Biochemist: How does a small helical binder cover a surface where greasy side chains lie among charged ones? The target is a CBS domain-containing protein from Bacillota.

Target sequence: MYAKDIMTTSVVSVTLDDSVKTCAKLLMEHQFSGLPVIDEKGQLVGIVTESDLIKRASNVRSPAVLELLGGLIYLDNPNKYIDELKRAMAEKVKDLMSTKVVTINEDDTIEQAATTLLAKKFKRLPVVDSEGKVVGIISRRDILSYLYPASIEQE

Starting minibinder: SKEEVEFSFLRVVFSFYFFIEEYERFVEDNPGDPAAIRAYQREFEEKQRQLNRARRRFEEYQRQ

Folding the sequences together gives this model.
Amino acid sequence: MYAKDIMTTSVVSVTLDDSVKTCAKLLMEHQFSGLPVIDEKGQLVGIVTESDLIKRASNVRSPAVLELLGGLIYLDNPNKYIDELKRAMAEKVKDLMSTKVVTINEDDTIEQAATTLLAKKFKRLPVVDSEGKVVGIISRRDILSYLYPASIEQE
Amino acid sequence: SKEEVEFSFLRVVFSFYFFIEEYERFVEDNPGDPAAIRAYQREFEEKQRQLNRARRRFEEYQRQ
């Protein structure tokens, strides 16, 4: 049995010119920890993780505020923070993505895929073909469902 | 845990951003509706409190 036999073929991904905003929507909607980045030919060129986004979000300085009498008093201009956040959310994936991506080959065995997922502490990894095109996603759930089908039947 | 604090902070930042977008669209589409604007201002203040708490917790964790 190979990775391609158990993988999910409907892959949620982003492109190089997508924004951080697009990534944020997908990560919140699907509760993924990372998104594969593909080019126009469907080839994997990077990954955007929540860790990458946390680094960017933590660098946007929030305004100094004082909470008083049930309200907020801004000691700094709050519009400066909002403008910086808007600029951060408009940044392109290509400018913040990680280009060293751990992958599974579609012809890897299930045991090889499980070893890679567990050794690297990943929840999900992209599956690529011999040309580097993304053909699927494998999760720990996919592996467990194959190895222990009776134990995974409940939701 | 470190992961829980980081994810909580990130999600609060995203929630705040999407609220700002929603607010700006609403004001653009409904100029001069003071009751609706006041309702959004109260929600803005609550979102800002959530952001401040999440950032403070994230920064405290970073000091450990």
């Amino acid at each position: 049995m190979y990775a391609k036999d158990i993988m999910t073929t409907s892959v949620v991904s982003v492109t190089l010119d997508d924004s951080v905003k697009t990534c944020a929507k997908l990560l919140m909607e699907h509760q993924f920890s990372g998104l594969p980045v593909i080019d126009e030919k469907g080839q994997l060129v990077g990954i955007v993780t929540e860790s990458d986004l946390i680094k960017r979000a933590s660098n946007v300085r929030s305004p100094a505020v004082l909470e008083l009498l049930g309200g907020l008093i801004y000691l700094d201009n709050p519009n400066k923070y909002i403008d910086e956040l808007k600029r951060a959310m408009a940044e392109k994936v290509k400018d913040l993505m990680s280009t060293k991506v751990v992958t599974i080959n579609e012809d890897d065995t299930i045991e090889q895929a499980a070893t890679t997922l567990l050794a690297k502490k990943f929840k999900r990894l992209p599956v690529v073909d011999s040309e580097g095109k993304v053909v699927g996603i494998i999760s720990r759930r996919d592996i467990l469902s194959y190895l222990y089908p009776a134990s995974i039947e409940q939701e | 845990s470190k992961e829980e604090v980081e994810f909580s902070f990130l999600r609060v930042v995203f929630s705040f951003y999407f609220f700002i977008e929603e607010y700006e669209r609403f004001v653009e589409d409904n100029p001069g509706d003071p009751a609706a604007i006041r309702a959004y201002q109260r929600e803005f203040e609550e979102k800002q409190r959530q952001l401040n708490r999440a950032r403070r917790r994230f920064e405290e964790y970073q000091r450990q």

Structural biologist: It has to shield nonpolar groups from water without burying unpaired charges. All the structures and binding changes here are computed, not measured. Each swap is made in the best binder so far, the template, and judged against it.

Biochemist: Binder Phe7, in helix 1, rests against target Glu50. Is p.Phe7Leu beneficial, detrimental or neutral?

Structural biologist: Beneficial, by prediction, so this design becomes the template. Leu7 still meets Glu50. Elsewhere, binder Glu45 reaches target Leu72, while binder Gln48 loses its hydrogen bond to target Tyr74. These contacts don't explain the gain.

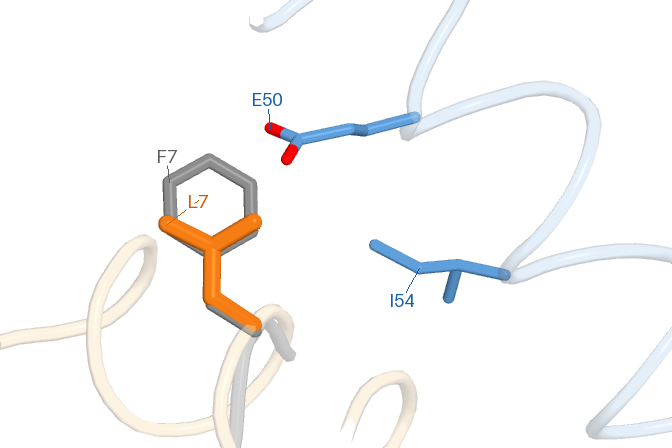
The p.Phe7Leu swap, old side chain gray and new orange, with target Glu50 and Ile54 in blue. Only one of the repeated predictions is pictured each time, with dashes for its possible hydrogen bonds; the description keeps to bonds found in a majority of the models.

Biochemist: Binder Phe14 sits among target Ala24, Met28, Leu53 and Met89. Is binding lower or higher after p.Phe14Asp?

Structural biologist: Predicted binding is far lower, and the binder can't be placed reliably. Burying a carboxylate in that nonpolar pocket is probably too costly.

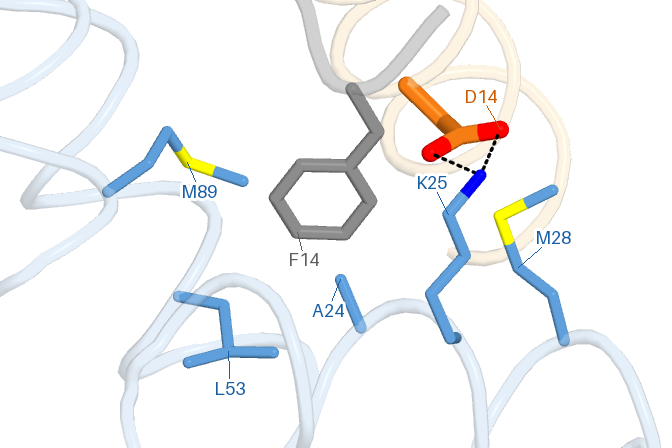
The p.Phe14Asp swap with target Ala24, Met28, Leu53 and Met89.

Biochemist: In the template's helix 2, Arg49 only grazes target Leu72. Does p.Arg49Leu sacrifice binding strength?

Structural biologist: No, predicted strength improves, and the swap is kept. Leu49 lies against target Glu67, Gly71 and Leu72, and binder Gln48 regains its hydrogen bond. A compact nonpolar side chain seems to fit these target strands better.

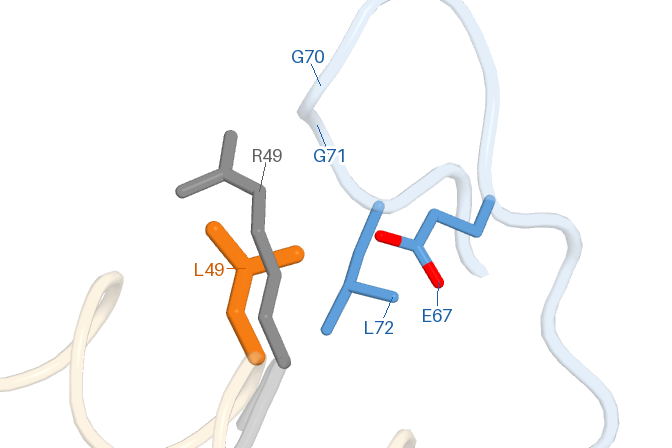
The p.Arg49Leu swap with target Glu67, Gly70, Gly71 and Leu72.

Biochemist: Back to binder Phe14 in its nonpolar pocket. Which label fits p.Phe14Val?

Structural biologist: Neutral, as modelled, so Phe14 stays. Valine retains target Ala24 and Met28 but falls short of Leu53 and Met89. Given the aspartate result, being nonpolar may matter more here than size.

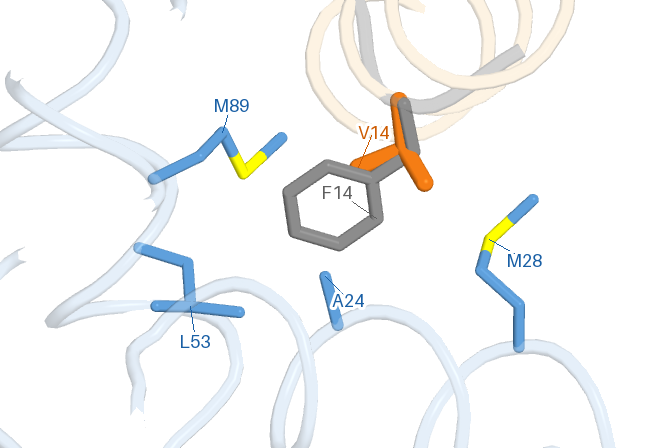
The p.Phe14Val swap with target Ala24, Met28, Leu53 and Met89.

Biochemist: Binder Arg53 forms a salt bridge with target Glu67. Is binding lower or higher after p.Arg53His?

Structural biologist: Lower, by prediction. His53 finds no lasting partner, and binder Gln48 lets go of target Tyr74. Shorter and mostly uncharged, histidine is probably a poor match for the glutamate.

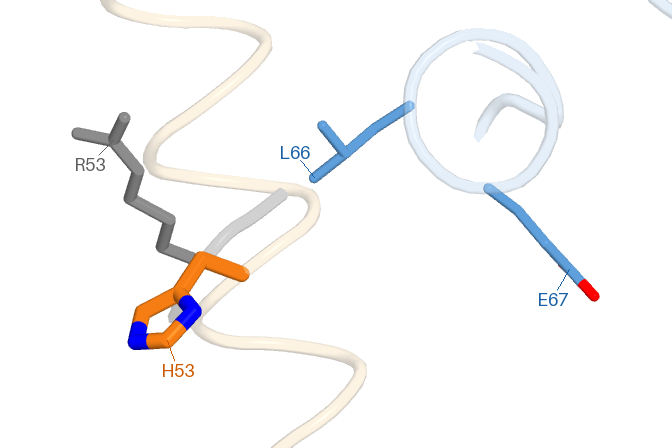
The p.Arg53His swap with target Leu66 and Glu67.

Biochemist: Binder Tyr17 touches target Lys21, Leu85, Lys86 and Met89. Does p.Tyr17Ile sacrifice strength?

Structural biologist: Yes, a great deal of predicted strength. Isoleucine holds Leu85 and Met89 but loses both lysines, and the salt bridge from binder Arg11 to target Glu50 goes. The broad ring likely spans a surface that isoleucine cannot.

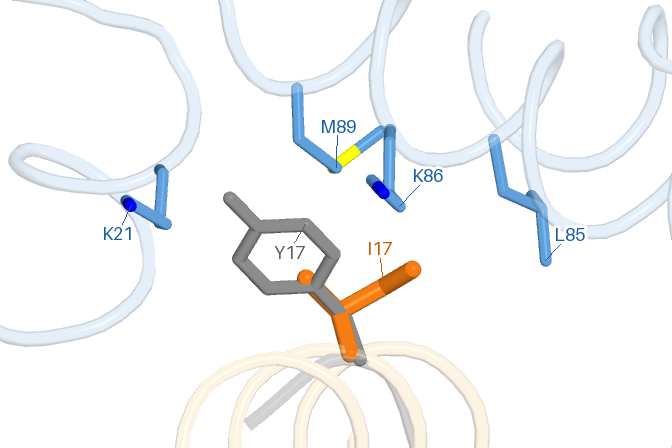
The p.Tyr17Ile swap with target Lys21, Leu85, Lys86 and Met89.

Biochemist: With that same tyrosine and its neighbors, how would you label p.Tyr17Val?

Structural biologist: Strongly detrimental in the prediction. Valine touches target Lys21, Leu85 and Met89 but misses Lys86, and binder Arg11 again loses its bridge. Both replacements are smaller and beta-branched, so they may cover less surface and suit the helix less well.

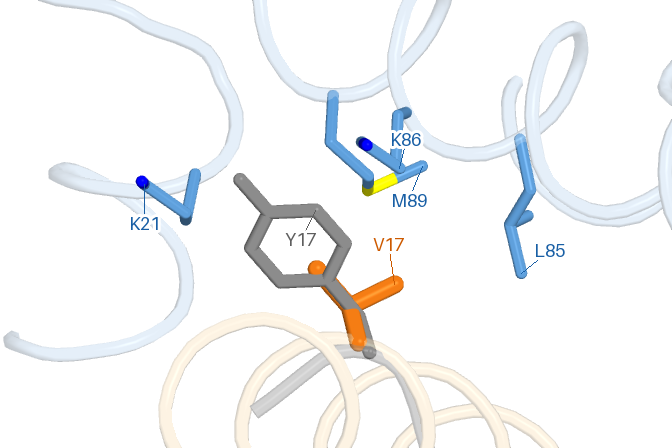
The p.Tyr17Val swap with target Lys21, Leu85, Lys86 and Met89.

Biochemist: Binder Asn52 leans on target Leu72. Is binding lower or higher with p.Asn52His?

Structural biologist: Computed binding is higher, and His52 joins the template. It reaches target Val65 as well as Leu72, so the ring probably covers that nonpolar patch better. Binder Arg55 also gains a hydrogen bond to the target's Ser58 backbone, though binder Arg11 loses its bridge.

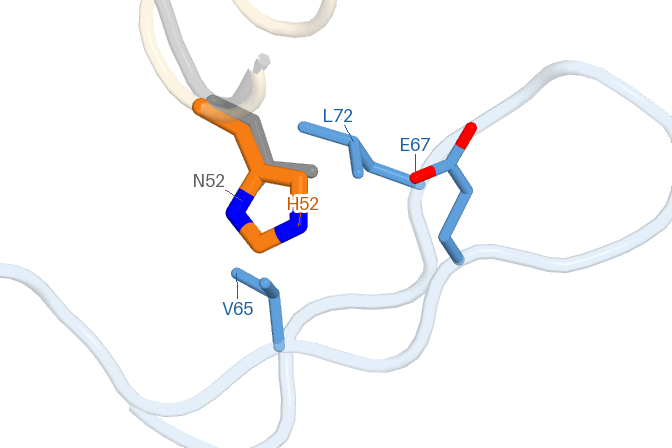
The p.Asn52His swap with target Val65, Glu67 and Leu72.

Biochemist: Binder Arg53 still pairs with target Glu67. Does p.Arg53Lys cost any strength?

Structural biologist: No, predicted strength is preserved, though Arg53 stays. Lysine only brushes Glu67. Since histidine fares worse, a positive charge nearby may be enough without a steady salt bridge.

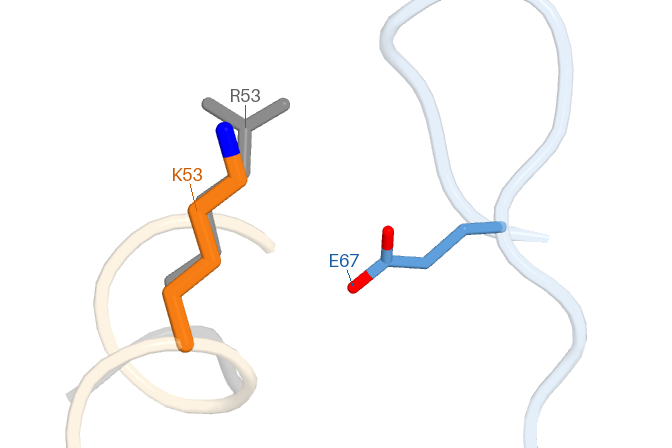
The p.Arg53Lys swap with target Glu67.

Biochemist: Binder Phe14 still contacts target Ala24, Met28, Leu53 and Met89. On this newer template, is p.Phe14Val beneficial, detrimental or neutral?

Structural biologist: Neutral again, by prediction, and not adopted. Valine once more keeps just Ala24 and Met28, suggesting that the pocket needn't be completely filled.

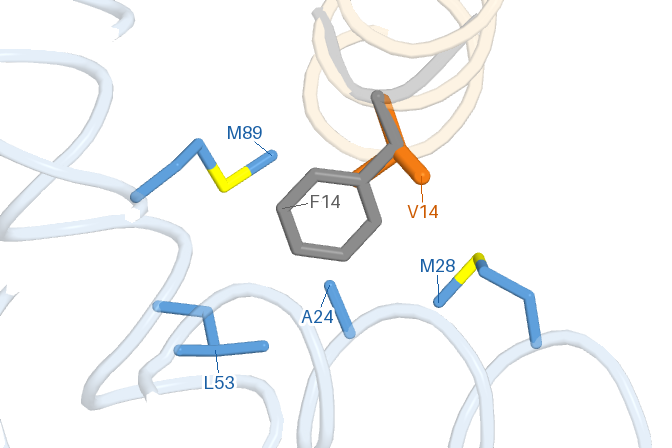
The p.Phe14Val swap with target Ala24, Met28, Leu53 and Met89.

Biochemist: Near the binder's N terminus, Glu3 makes a salt bridge to target Lys123. Is binding lower or higher after p.Glu3Leu?

Structural biologist: Neither; modelled binding is essentially the same, so the template stands. Leu3 has no stable target contact. A bridge at the rim may add little because water competes for both charges.

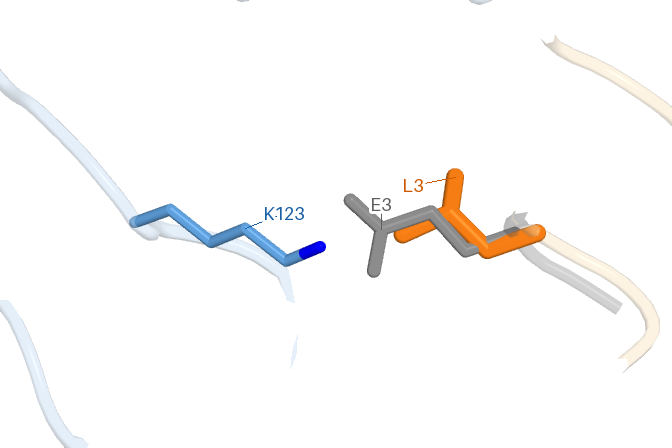
The p.Glu3Leu swap with target Lys123.

Biochemist: Binder Arg55 hydrogen-bonds to target Ser62 and to the target backbone at Ser58 and Val60. Does p.Arg55Asn sacrifice strength?

Structural biologist: Yes, expected strength drops. Asparagine keeps the Ser62 bond but loses the backbone bonds, and contacts shift elsewhere. It probably lacks the reach to donate to those carbonyls.

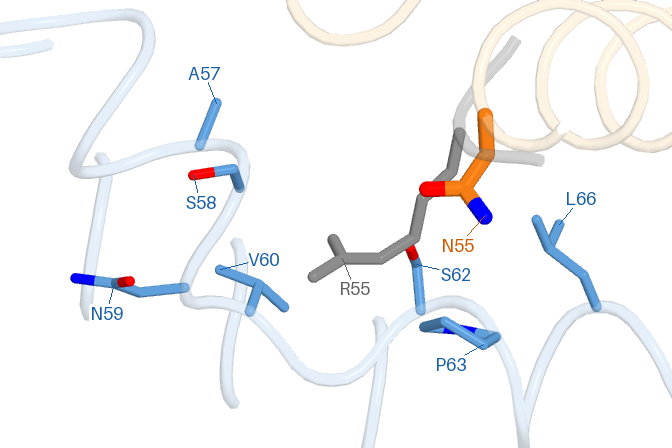
The p.Arg55Asn swap with target Ser58, Val60 and Ser62.

Biochemist: Binder Phe9 lies over target Ala57 and Ser58. What label does p.Phe9Lys get?

Structural biologist: Detrimental, by a large predicted margin. Lys9 doesn't settle on the target, binder Val13 leaves target Ala57, and binder Arg55 loses its backbone bonds. The ring may both cover these small residues and steady neighboring contacts.

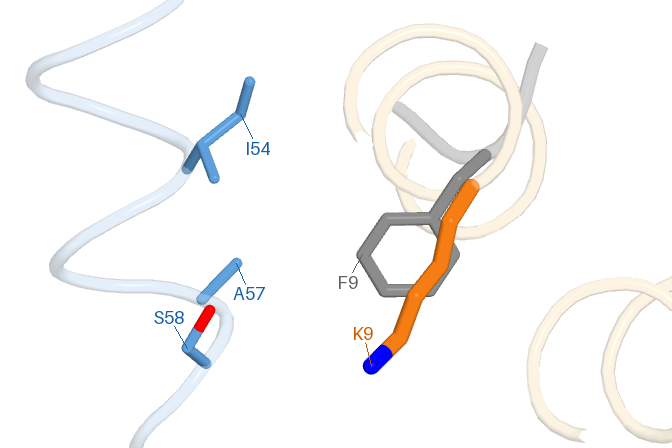
The p.Phe9Lys swap with target Ile54, Ala57 and Ser58.

Biochemist: Binder Phe16 nestles against target Tyr81, Ile82 and Leu85. Does binding go down or up with p.Phe16Val?

Structural biologist: Down, as computed. Only a glancing contact with Leu85 remains. Valine is nonpolar but apparently too short to reach across this face of the target helix.

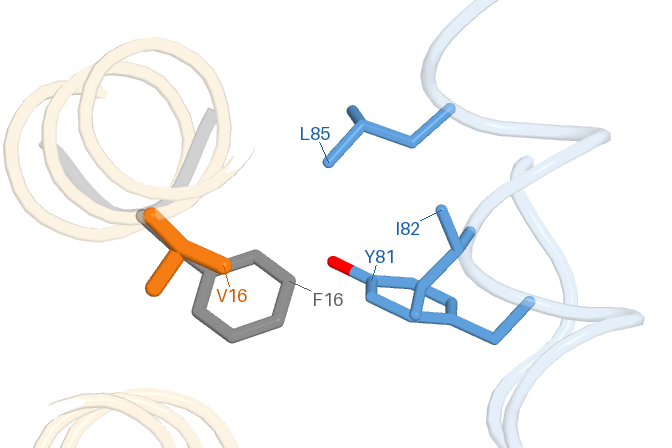
The p.Phe16Val swap with target Tyr81, Ile82 and Leu85.

Biochemist: Binder Glu21 lies along target Lys21 and forms a salt bridge with it. Does p.Glu21Asp give up strength?

Structural biologist: Yes, predicted strength falls sharply. Aspartate keeps the bridge but loses the packing. Its shorter chain and weaker helix preference may contribute, though the contacts hardly explain so large a drop.

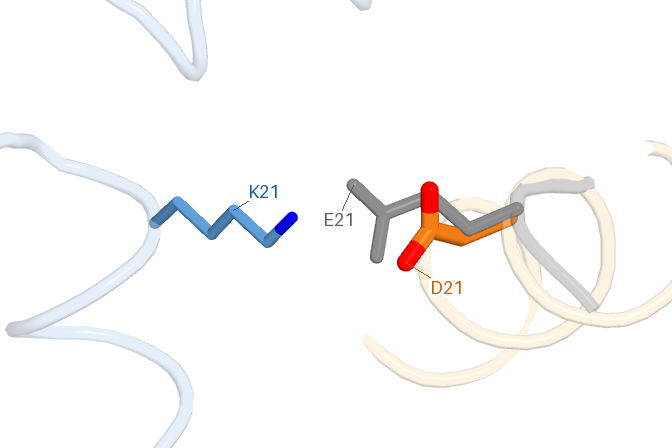
The p.Glu21Asp swap with target Lys21.

Biochemist: Return to binder Glu3, paired with target Lys123. Is p.Glu3Trp beneficial, detrimental or neutral?

Structural biologist: Neutral in the prediction, so Glu3 remains. Tryptophan trades the bridge for contact with target Glu50 and Ile54. Together with leucine, this suggests that the position contributes little.

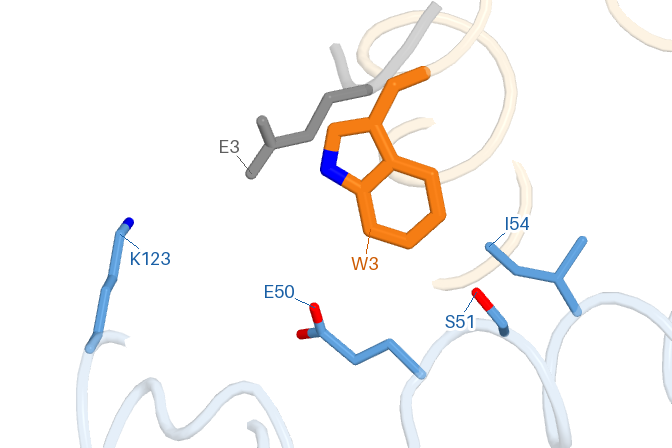
The p.Glu3Trp swap with target Glu50, Ile54 and Lys123.

Biochemist: Binder Gln48 touches target Tyr74 and hydrogen-bonds to it. Is binding lower or higher after p.Gln48Phe?

Structural biologist: Higher, as modelled, and this design becomes the template. Phe48 sits among target Pro63, Leu72, Tyr74, Pro78 and Tyr81. Filling that hydrophobic hollow likely outweighs the lost hydrogen bond.

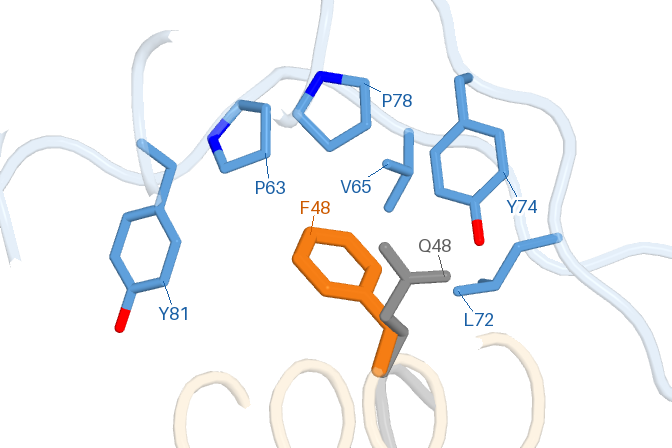
The p.Gln48Phe swap with target Pro63, Leu72, Tyr74, Pro78 and Tyr81.

Biochemist: With binder Phe48 now in that hollow, does p.Phe48Met sacrifice strength?

Structural biologist: No, computed strength holds, though Phe48 is retained. Methionine keeps target Pro63, Leu72 and Tyr74 while losing Pro78 and Tyr81. Nonpolar bulk seems sufficient without an aromatic ring.

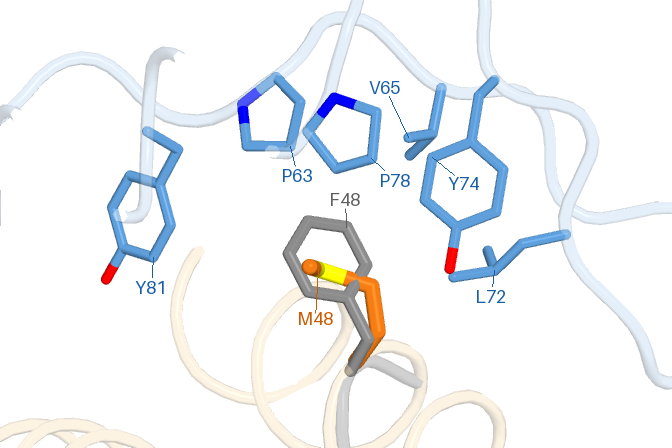
The p.Phe48Met swap with target Pro63, Leu72, Tyr74, Pro78 and Tyr81.

Biochemist: Which design comes out best overall?

Structural biologist: The one carrying p.Phe7Leu + p.Gln48Phe + p.Arg49Leu + p.Asn52His. It is predicted to bind far better than the starting design, with a confidently modelled interface.

Its sequence: SKEEVELSFLRVVFSFYFFIEEYERFVEDNPGDPAAIRAYQREFEEKFLQLHRARRRFEEYQRQ

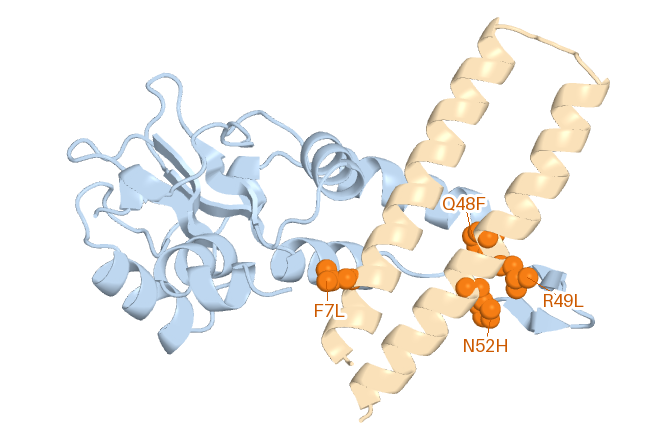
The whole final complex, target pale blue and binder pale orange, with side chains that differ from the start as orange spheres.

Biochemist: So what does this target want from a binder?

Structural biologist: On binder helix 1, the predictions favor aromatic rings at Phe9, Phe16 and Tyr17, laid against the target's helices, and the full length of Glu21 beside target Lys21. Binder position 14 accepts either phenylalanine or valine, position 7 prefers leucine to phenylalanine, and position 3 is permissive.

On helix 2, they favor covering the target's patch around Val65, Leu72 and Tyr74, with phenylalanine or methionine at binder position 48, leucine at 49 and histidine at 52. Beside these belong a positive charge at 53, near target Glu67, and arginine at 55 to reach the target backbone.

They disfavor putting charge on the nonpolar contacts at binder positions 9 and 14, losing the charge at 53, and shortening the side chains at 16, 17, 21 or 55, even when the replacement looks chemically similar.